# Side-chain swaps in a minibinder against a Deinococcus protein

The binder covers a patch of strands, the loops around them and a short helical stretch on its target, a carboxypeptidase regulatory-like domain-containing protein from Deinococcus. This surface mixes aromatic and aliphatic side chains with polar and charged ones. The 80-residue minibinder meets it with three strands and two helices. All structures and binding outcomes here are computed predictions, with no affinity measurements behind them.

Target sequence: MPLLPTRPLTLSLLTGLTVLLAACGSTAPQPLTPKPTPQPDPTPSEVSGLIMGKITPFTAGDASSVHEGNGTPADQANGGSLVDASGNLLVALVSDQGQFDLALPKVGTMTSAPDASLLFTVPAVFGSCENSQTTAPSGLKVYPINFLTTDTGKNIVSEIDPSKADLNYRAWWFSNIDATVEYSGNCLGLGKINTSFELKRGWNLLITETNPGVSTTYTVSTQPTSHVNWQYSVSSVGSASIKYPNLLSPWKNLPQYHNR

Starting binder: MKVKKEDQVQLMIPVPVPKKKLSDDGLLEALRNTFDAFNGKISIDDVFEPEVIIQDKGEDEAQVFFFVKISKKVKRRLQS

In silico complex, binder last:
Amino acid sequence: MPLLPTRPLTLSLLTGLTVLLAACGSTAPQPLTPKPTPQPDPTPSEVSGLIMGKITPFTAGDASSVHEGNGTPADQANGGSLVDASGNLLVALVSDQGQFDLALPKVGTMTSAPDASLLFTVPAVFGSCENSQTTAPSGLKVYPINFLTTDTGKNIVSEIDPSKADLNYRAWWFSNIDATVEYSGNCLGLGKINTSFELKRGWNLLITETNPGVSTTYTVSTQPTSHVNWQYSVSSVGSASIKYPNLLSPWKNLPQYHNR
Amino acid sequence: MKVKKEDQVQLMIPVPVPKKKLSDDGLLEALRNTFDAFNGKISIDDVFEPEVIIQDKGEDEAQVFFFVKISKKVKRRLQS
Repeated sequence: MPLLPTRPLTLSLLTGLTVLLAACGSTAPQPLTPKPTPQPDPTPSEVSGLIMGKITPFTAGDASSVHEGNGTPADQANGGSLVDASGNLLVALVSDQGQFDLALPKVGTMTSAPDASLLFTVPAVFGSCENSQTTAPSGLKVYPINFLTTDTGKNIVSEIDPSKADLNYRAWWFSNIDATVEYSGNCLGLGKINTSFELKRGWNLLITETNPGVSTTYTVSTQPTSHVNWQYSVSSVGSASIKYPNLLSPWKNLPQYHNR
Repeated sequence: MKVKKEDQVQLMIPVPVPKKKLSDDGLLEALRNTFDAFNGKISIDDVFEPEVIIQDKGEDEAQVFFFVKISKKVKRRLQS
């Protein structure tokens, strides 16, 4: 549903300054009602975003808060971090059981300074891609949250179904308008993408299924109303995965992979 | 130190890795092959401080999320 659009639909409006104030003209009374009161343009509806999560496994004190993984350092942001309506870093506190409720900013905050500068066009969201084609409304801006980061610097990802062979995880995407997105391309790590999905103004849950290096699909789904699982990136090889505790240490010690 | 913290960003890159190669060398090889196959805008020398989530899915390959750090310069190159 677009706000009163700027598209060539002006032809269908073909009215003076009083279209919504009166059916036939500004001087005529409405059906026996008092004179029309000037009305501001209606605020378009929006879908609120709430990430209800539980870090699994979790020991009390492992983390105290989480924020979006697109903060510094993050690959999905344009060099900044989301803030709330008060201008504070967007965070959620983590309970002793690992639970958190991250309330995502309303459209008004996302489309105003400073957050508005973080928004992407659709092609930019997929990172580095070849042979891409995009069909989406002009003016569509999006912002994906693919993972979260704890106050202790650990990344967490929300896996949906560990029994599936493909990686399958939750991503939250902001959209400034209602839009149908069609996208195809070959993208770094994601493989071949050929996808179509419907975004609503506000926050959308996208189920991402990736066969790494081969293909990725996106499906819009209903946001959860209960706490869903989130896994640590390293020490938690996932509830359905084998743990590999020694795999990172030698690699982190190589000179070419340090900030030397 | 070559890259200050404020000039770093992190990428999340899904990569298939043969289960027989779930080692530091095998993970490095898999990531290098992914970069080499893509388009030449990123190489293994551009990344540092890798972390992984390894999910044992499928028969012969694990599904691996790589979380790597790159400079903002490299990220701009990827987006160009």

Each candidate is made from, and compared with, the parent sequence, meaning the best design so far. Every swap is in the binder.

1. How do Q10K and F38R alter the way the binder recognises the target? Predicted recognition worsens sharply. In the parent sequence, Gln10 on strand 1 grazes target Ala74, Phe147 and Asn155, while Phe38 on helix 1 rests against target Cys187 and Leu188. The candidate cannot be placed reliably. Arginine probably suits that nonpolar patch poorly, though either swap could be responsible.

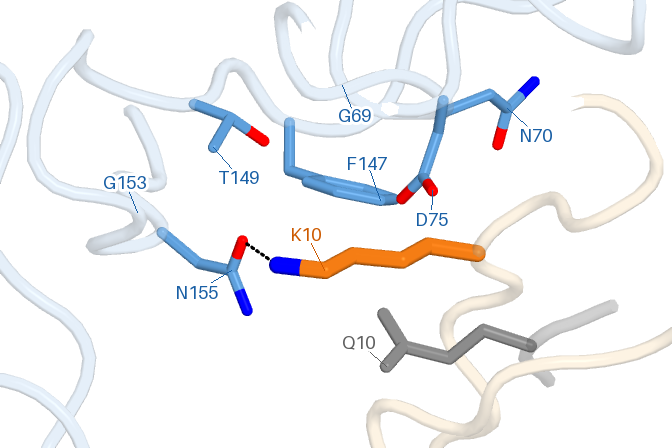
Q10K is shown with the old side chain in gray, the new in orange and target residues, including Asn70, Phe147 and Asn155, in blue. These views use one predicted model apiece and draw its polar contacts as dashes; the discussion ignores those that don't recur across predictions.

2. True or false: M1S with D24A strengthens binding. False; predicted binding gets much weaker. The binder's terminal Met1 only brushes target Arg260, and its Asp24, on helix 1, lies against target Pro250. No dependable binding arrangement emerges after the swaps. Alanine may be too short to keep the proline contact, but its effect is not isolated.

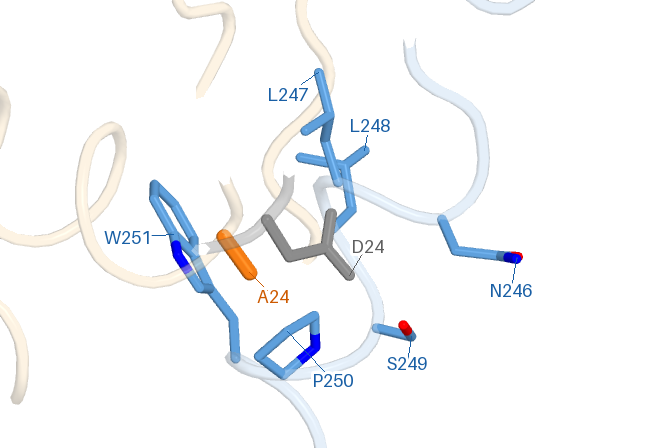
D24A is shown near target Ser249, Pro250 and Trp251.

3. Is complex formation favoured or disfavoured by V9L and Q79F? Favoured, in the prediction. On strand 1, Val9 skims target Ala74 and Asp75, whereas Leu9 sits against target Gln76. On helix 2, Gln79 has no lasting partner, whereas Phe79 meets target Pro73, Phe126 and Gly127. The binder moves, and its Gln10 gains a backbone hydrogen bond with target Asn70. Covering more nonpolar surface plausibly helps, and both swaps are carried forward.

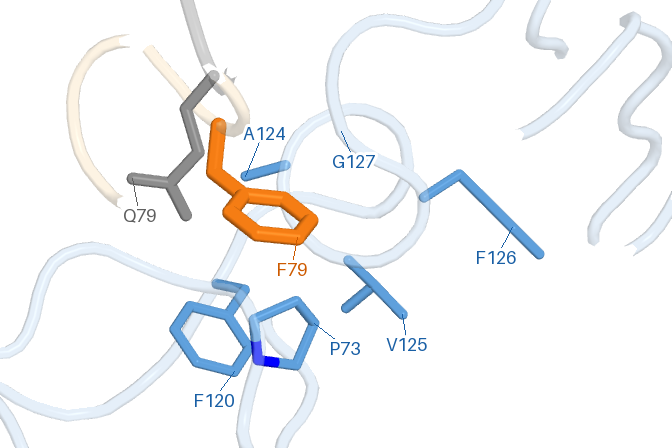
Q79F is shown with target Pro73, Phe126 and Gly127.

4. Would F48L tighten or loosen the grip on the target? It is predicted to loosen it greatly. The binder's loop residue Phe48 leans on target Tyr257, and with leucine the complex has no convincing geometry. A smaller, branched side chain may be a poor substitute for the aromatic ring.

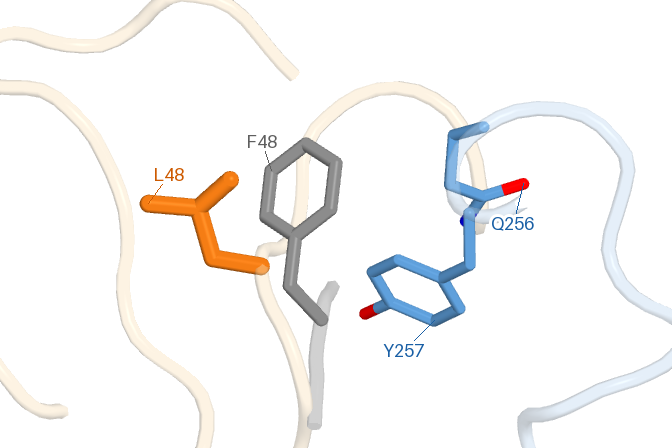
F48L is shown beside target Gln256 and Tyr257.

5. How do L11K and L28F alter recognition? Modelled recognition becomes much worse. Leu11 on strand 1 has no stable target contact, and Lys11 only grazes target Val125. Leu28 on helix 1 touches target Trp251 and Leu254, but Phe28 keeps just the tryptophan. The binder repositions, losing contacts with target Ser128, Glu130 and Ser235. Either the new charge or the extra bulk could disturb the fit.

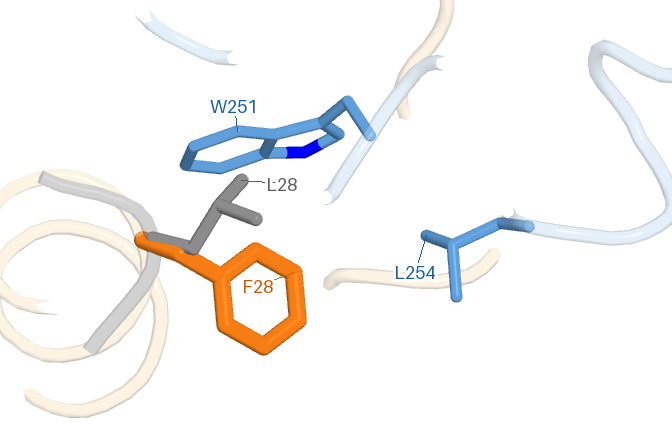
L28F is shown with target Trp251 and Leu254.

6. True or false: I44L strengthens binding. True, predicted binding improves. The binder's loop residue Ile44 makes a backbone hydrogen bond to target Gln256, while Leu44 merely brushes target Tyr257. Elsewhere, binder Phe38 and Lys41 engage target Ser128 and binder Glu51 reaches target Leu248, although hydrogen bonds to target Ser233 and Val234 disappear. The benefit seems indirect, perhaps through a reshaped loop. I44L joins the parent sequence.

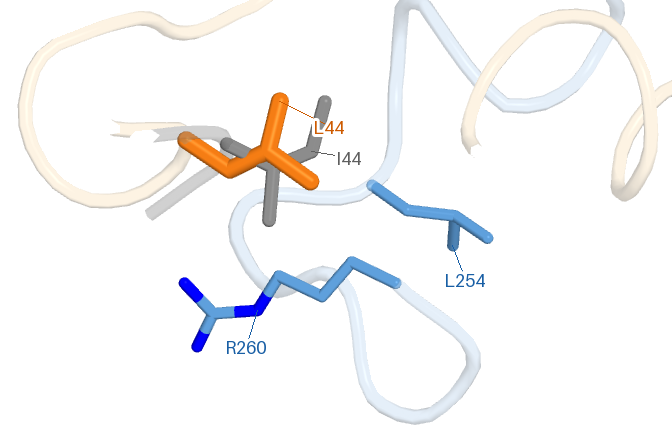
I44L is shown with target Leu254 and Arg260.

7. Is complex formation favoured or disfavoured by L78S? Strongly disfavoured, as computed. Leu78 on helix 2 hydrogen-bonds through its backbone to target Ser128, but Ser78 holds no lasting contact. The binder shifts, and its strand 1 loses contacts with target Phe147, Asn155 and Thr210. Serine has the same backbone atoms, so the leucine side chain may help hold them in position.

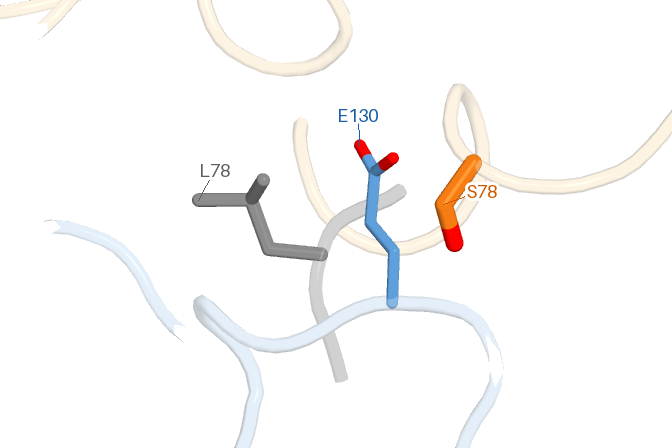
L78S is shown near target Glu130, with the old binder overlaid on the new pose.

8. Would P50D and I54Y tighten or loosen the grip? They are expected to loosen it considerably. The binder's loop residue Pro50 lies against target Trp251 and Tyr257, and its Ile54, on strand 2, meets target Leu247. The candidate finds no trustworthy placement. A charge beside aromatic rings, a more flexible loop or the larger tyrosine could each contribute.

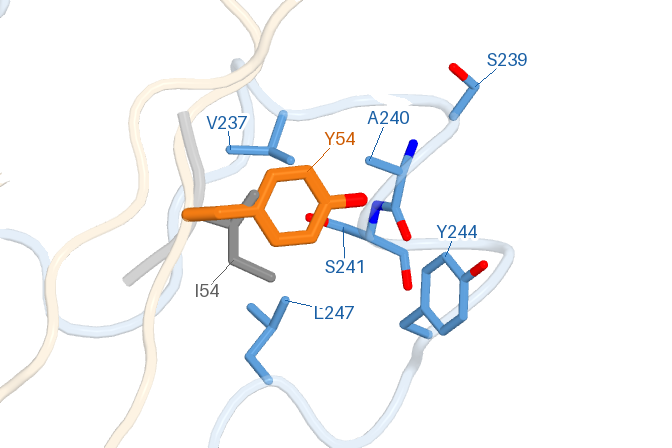
I54Y is overlaid on the earlier design's pose, near target Val237, Tyr244 and Leu247.

9. How does I54R alter recognition? Predicted recognition worsens. Binder Ile54 contacts target Leu247, whereas Arg54 finds no regular partner. The binder settles differently, gaining contacts with target Val237 and Leu247 through other residues but losing those with target Tyr244 and Pro250. A compact nonpolar side chain probably fits better here, which would also agree with the tyrosine candidate.

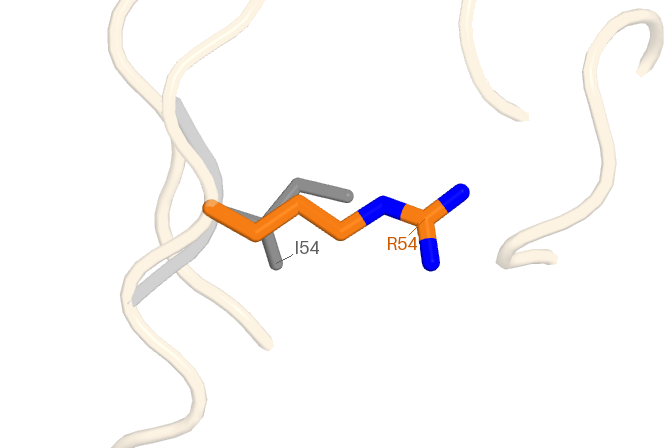
I54R is shown with the old binder overlaid on the new pose and no target residue close enough to draw.

10. True or false: F48L strengthens binding now that the parent sequence carries I44L. False; predicted binding is again much weaker, and the candidate's position is uncertain. Binder Phe48 now only skims target Tyr257, so that contact hardly explains the loss. The ring may instead support the binder's own loop.

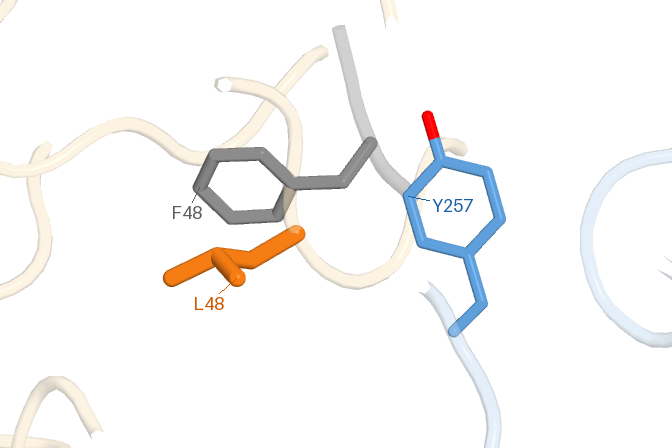
F48L is shown beside target Tyr257.

11. Is complex formation favoured or disfavoured by T34V? Heavily disfavoured, in the model. On helix 1, Thr34 and Val34 both lightly touch target Leu188 and Gly189. Yet the binder moves, parting its Pro50 from target Tyr257 and its Glu51 from target Leu248. The local contacts do not explain why exchanging a hydroxyl for a methyl costs so much.

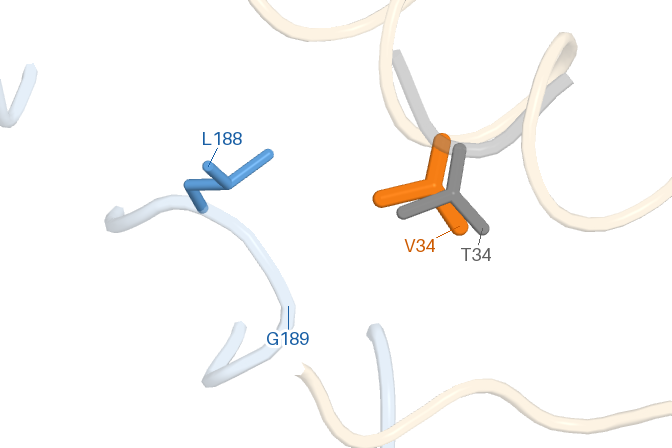
T34V is shown with target Leu188 and Gly189.

12. Would L9V and D56K tighten or loosen the grip? Tighten it, by prediction. Restoring valine on strand 1 trades a faint contact with target Asn70 for one with Ala77. On strand 2, Asp56 grazes target Ala240, while Lys56 grazes target Ile160. As the binder shifts, its Pro14, Pro16 and Ile53 gain target Tyr169, Leu167 and Ile156 respectively, and Pro14 leaves target Gly189, Thr210 and Pro212. Better seating on the target's strands may explain the gain, though neither swap can be credited alone. Both are kept.

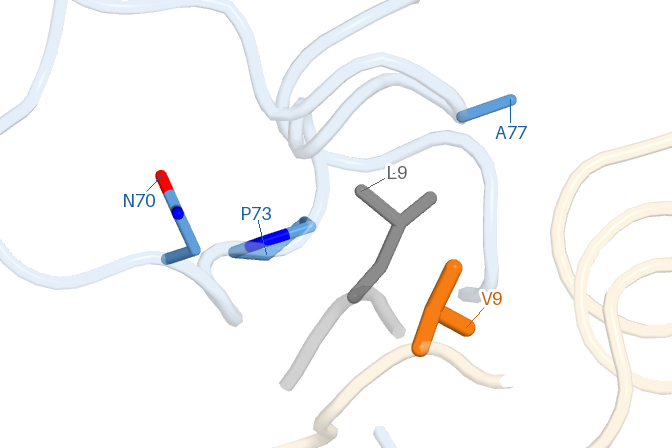
L9V is shown with target Asn70, Pro73 and Ala77.

13. How does P14H alter recognition? Computed recognition worsens severely. Pro14 on strand 1 nestles against target Tyr169 and Leu190, and with histidine no reliable complex emerges. The larger, polar ring may fit this nonpolar spot badly, or the backbone may need proline's restraint.

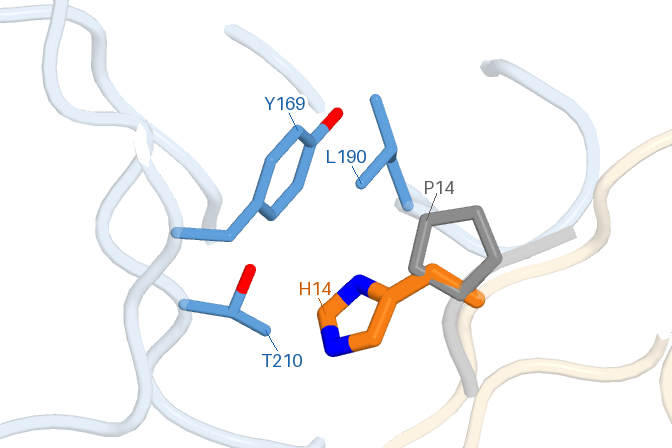
P14H is overlaid on the earlier design's pose, with target Tyr169, Leu190 and Thr210.

14. True or false: E51H with L78F strengthens binding. False; expected binding is far weaker. Glu51 on strand 2 only brushes target Asn155, and Leu78 on helix 2 lightly touches target Gly127 and Ser128. The candidate has no well-defined position on the target. Such faint contacts neither explain the drop nor show which swap causes it.

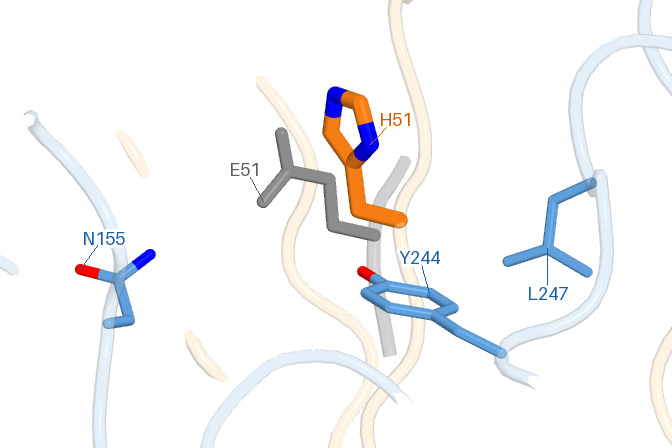
E51H is overlaid on the earlier design's pose, with target Asn155, Tyr244 and Leu247.

15. Is complex formation favoured or disfavoured by K75L? Neither; predicted formation is about the same. Lys75 on helix 2 skims target Asp75, Gln76 and Ala77, whereas Leu75 rests against target Pro73 and Gln76. Binder Val9 and Leu11 also gain contacts with that loop, but binder Met12 loses target Asn146. These changes may offset each other, and the swap is not kept.

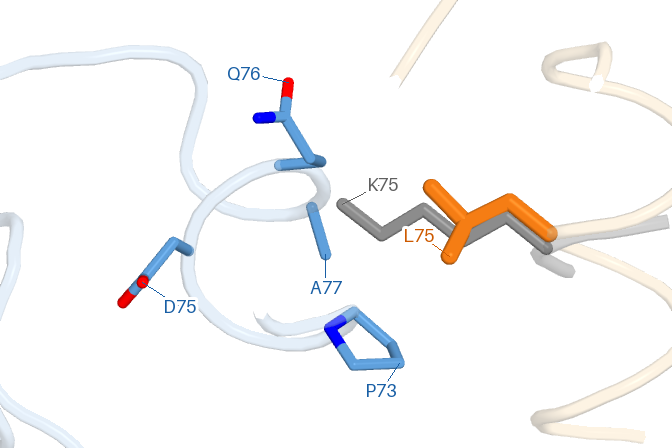
K75L is shown with target Pro73, Asp75, Gln76 and Ala77.

The best design overall is candidate 12, which differs from the start by I44L, D56K and Q79F. It is predicted to bind far better than the start, with a confidently modelled interface.

Its sequence: MKVKKEDQVQLMIPVPVPKKKLSDDGLLEALRNTFDAFNGKISLDDVFEPEVIIQKKGEDEAQVFFFVKISKKVKRRLFS

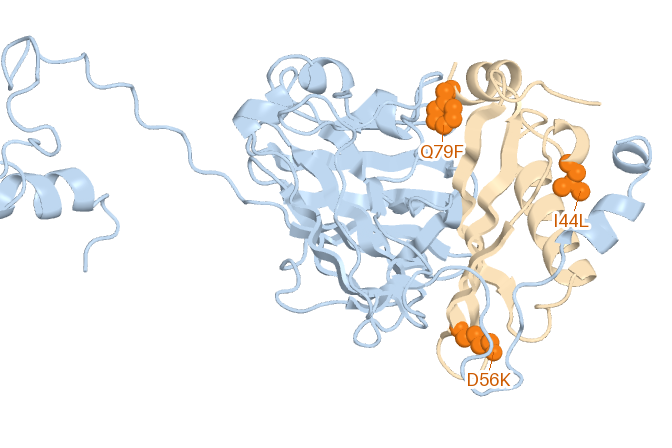
The whole final complex shows the target in pale blue, the binder in pale orange and the side chains changed by I44L, D56K and Q79F as orange spheres.

The predictions favour a broad, mostly nonpolar binding face. Binder Met12, Pro14, Pro16, Ile53, Phe65 and Phe67 cover the target surface around Phe147, Val157, Leu167 and Tyr169. Aromatic Phe35 and Phe38 on the binder meet target Leu188, its aliphatic Leu28 and Leu31 meet target Trp251, and its Phe79 reaches target Pro73, Gly127 and Ser128. Polar side chains add hydrogen bonds, from binder Gln10 to target Asn70 and Asn155, Gln55 to target Ser158 and Gln231, and Lys57 to target Lys164.

Within the binder, the predictions also favour leucine at 44 and keeping Pro14, Thr34, Phe48, Ile54 and Leu78, even where direct contact is slight. They argue against histidine at 14, valine at 34, leucine at 48, arginine at 54 and serine at 78. Less certainly, because those swaps come in pairs, they discourage charges at 38 and 50, which face nonpolar parts of the target.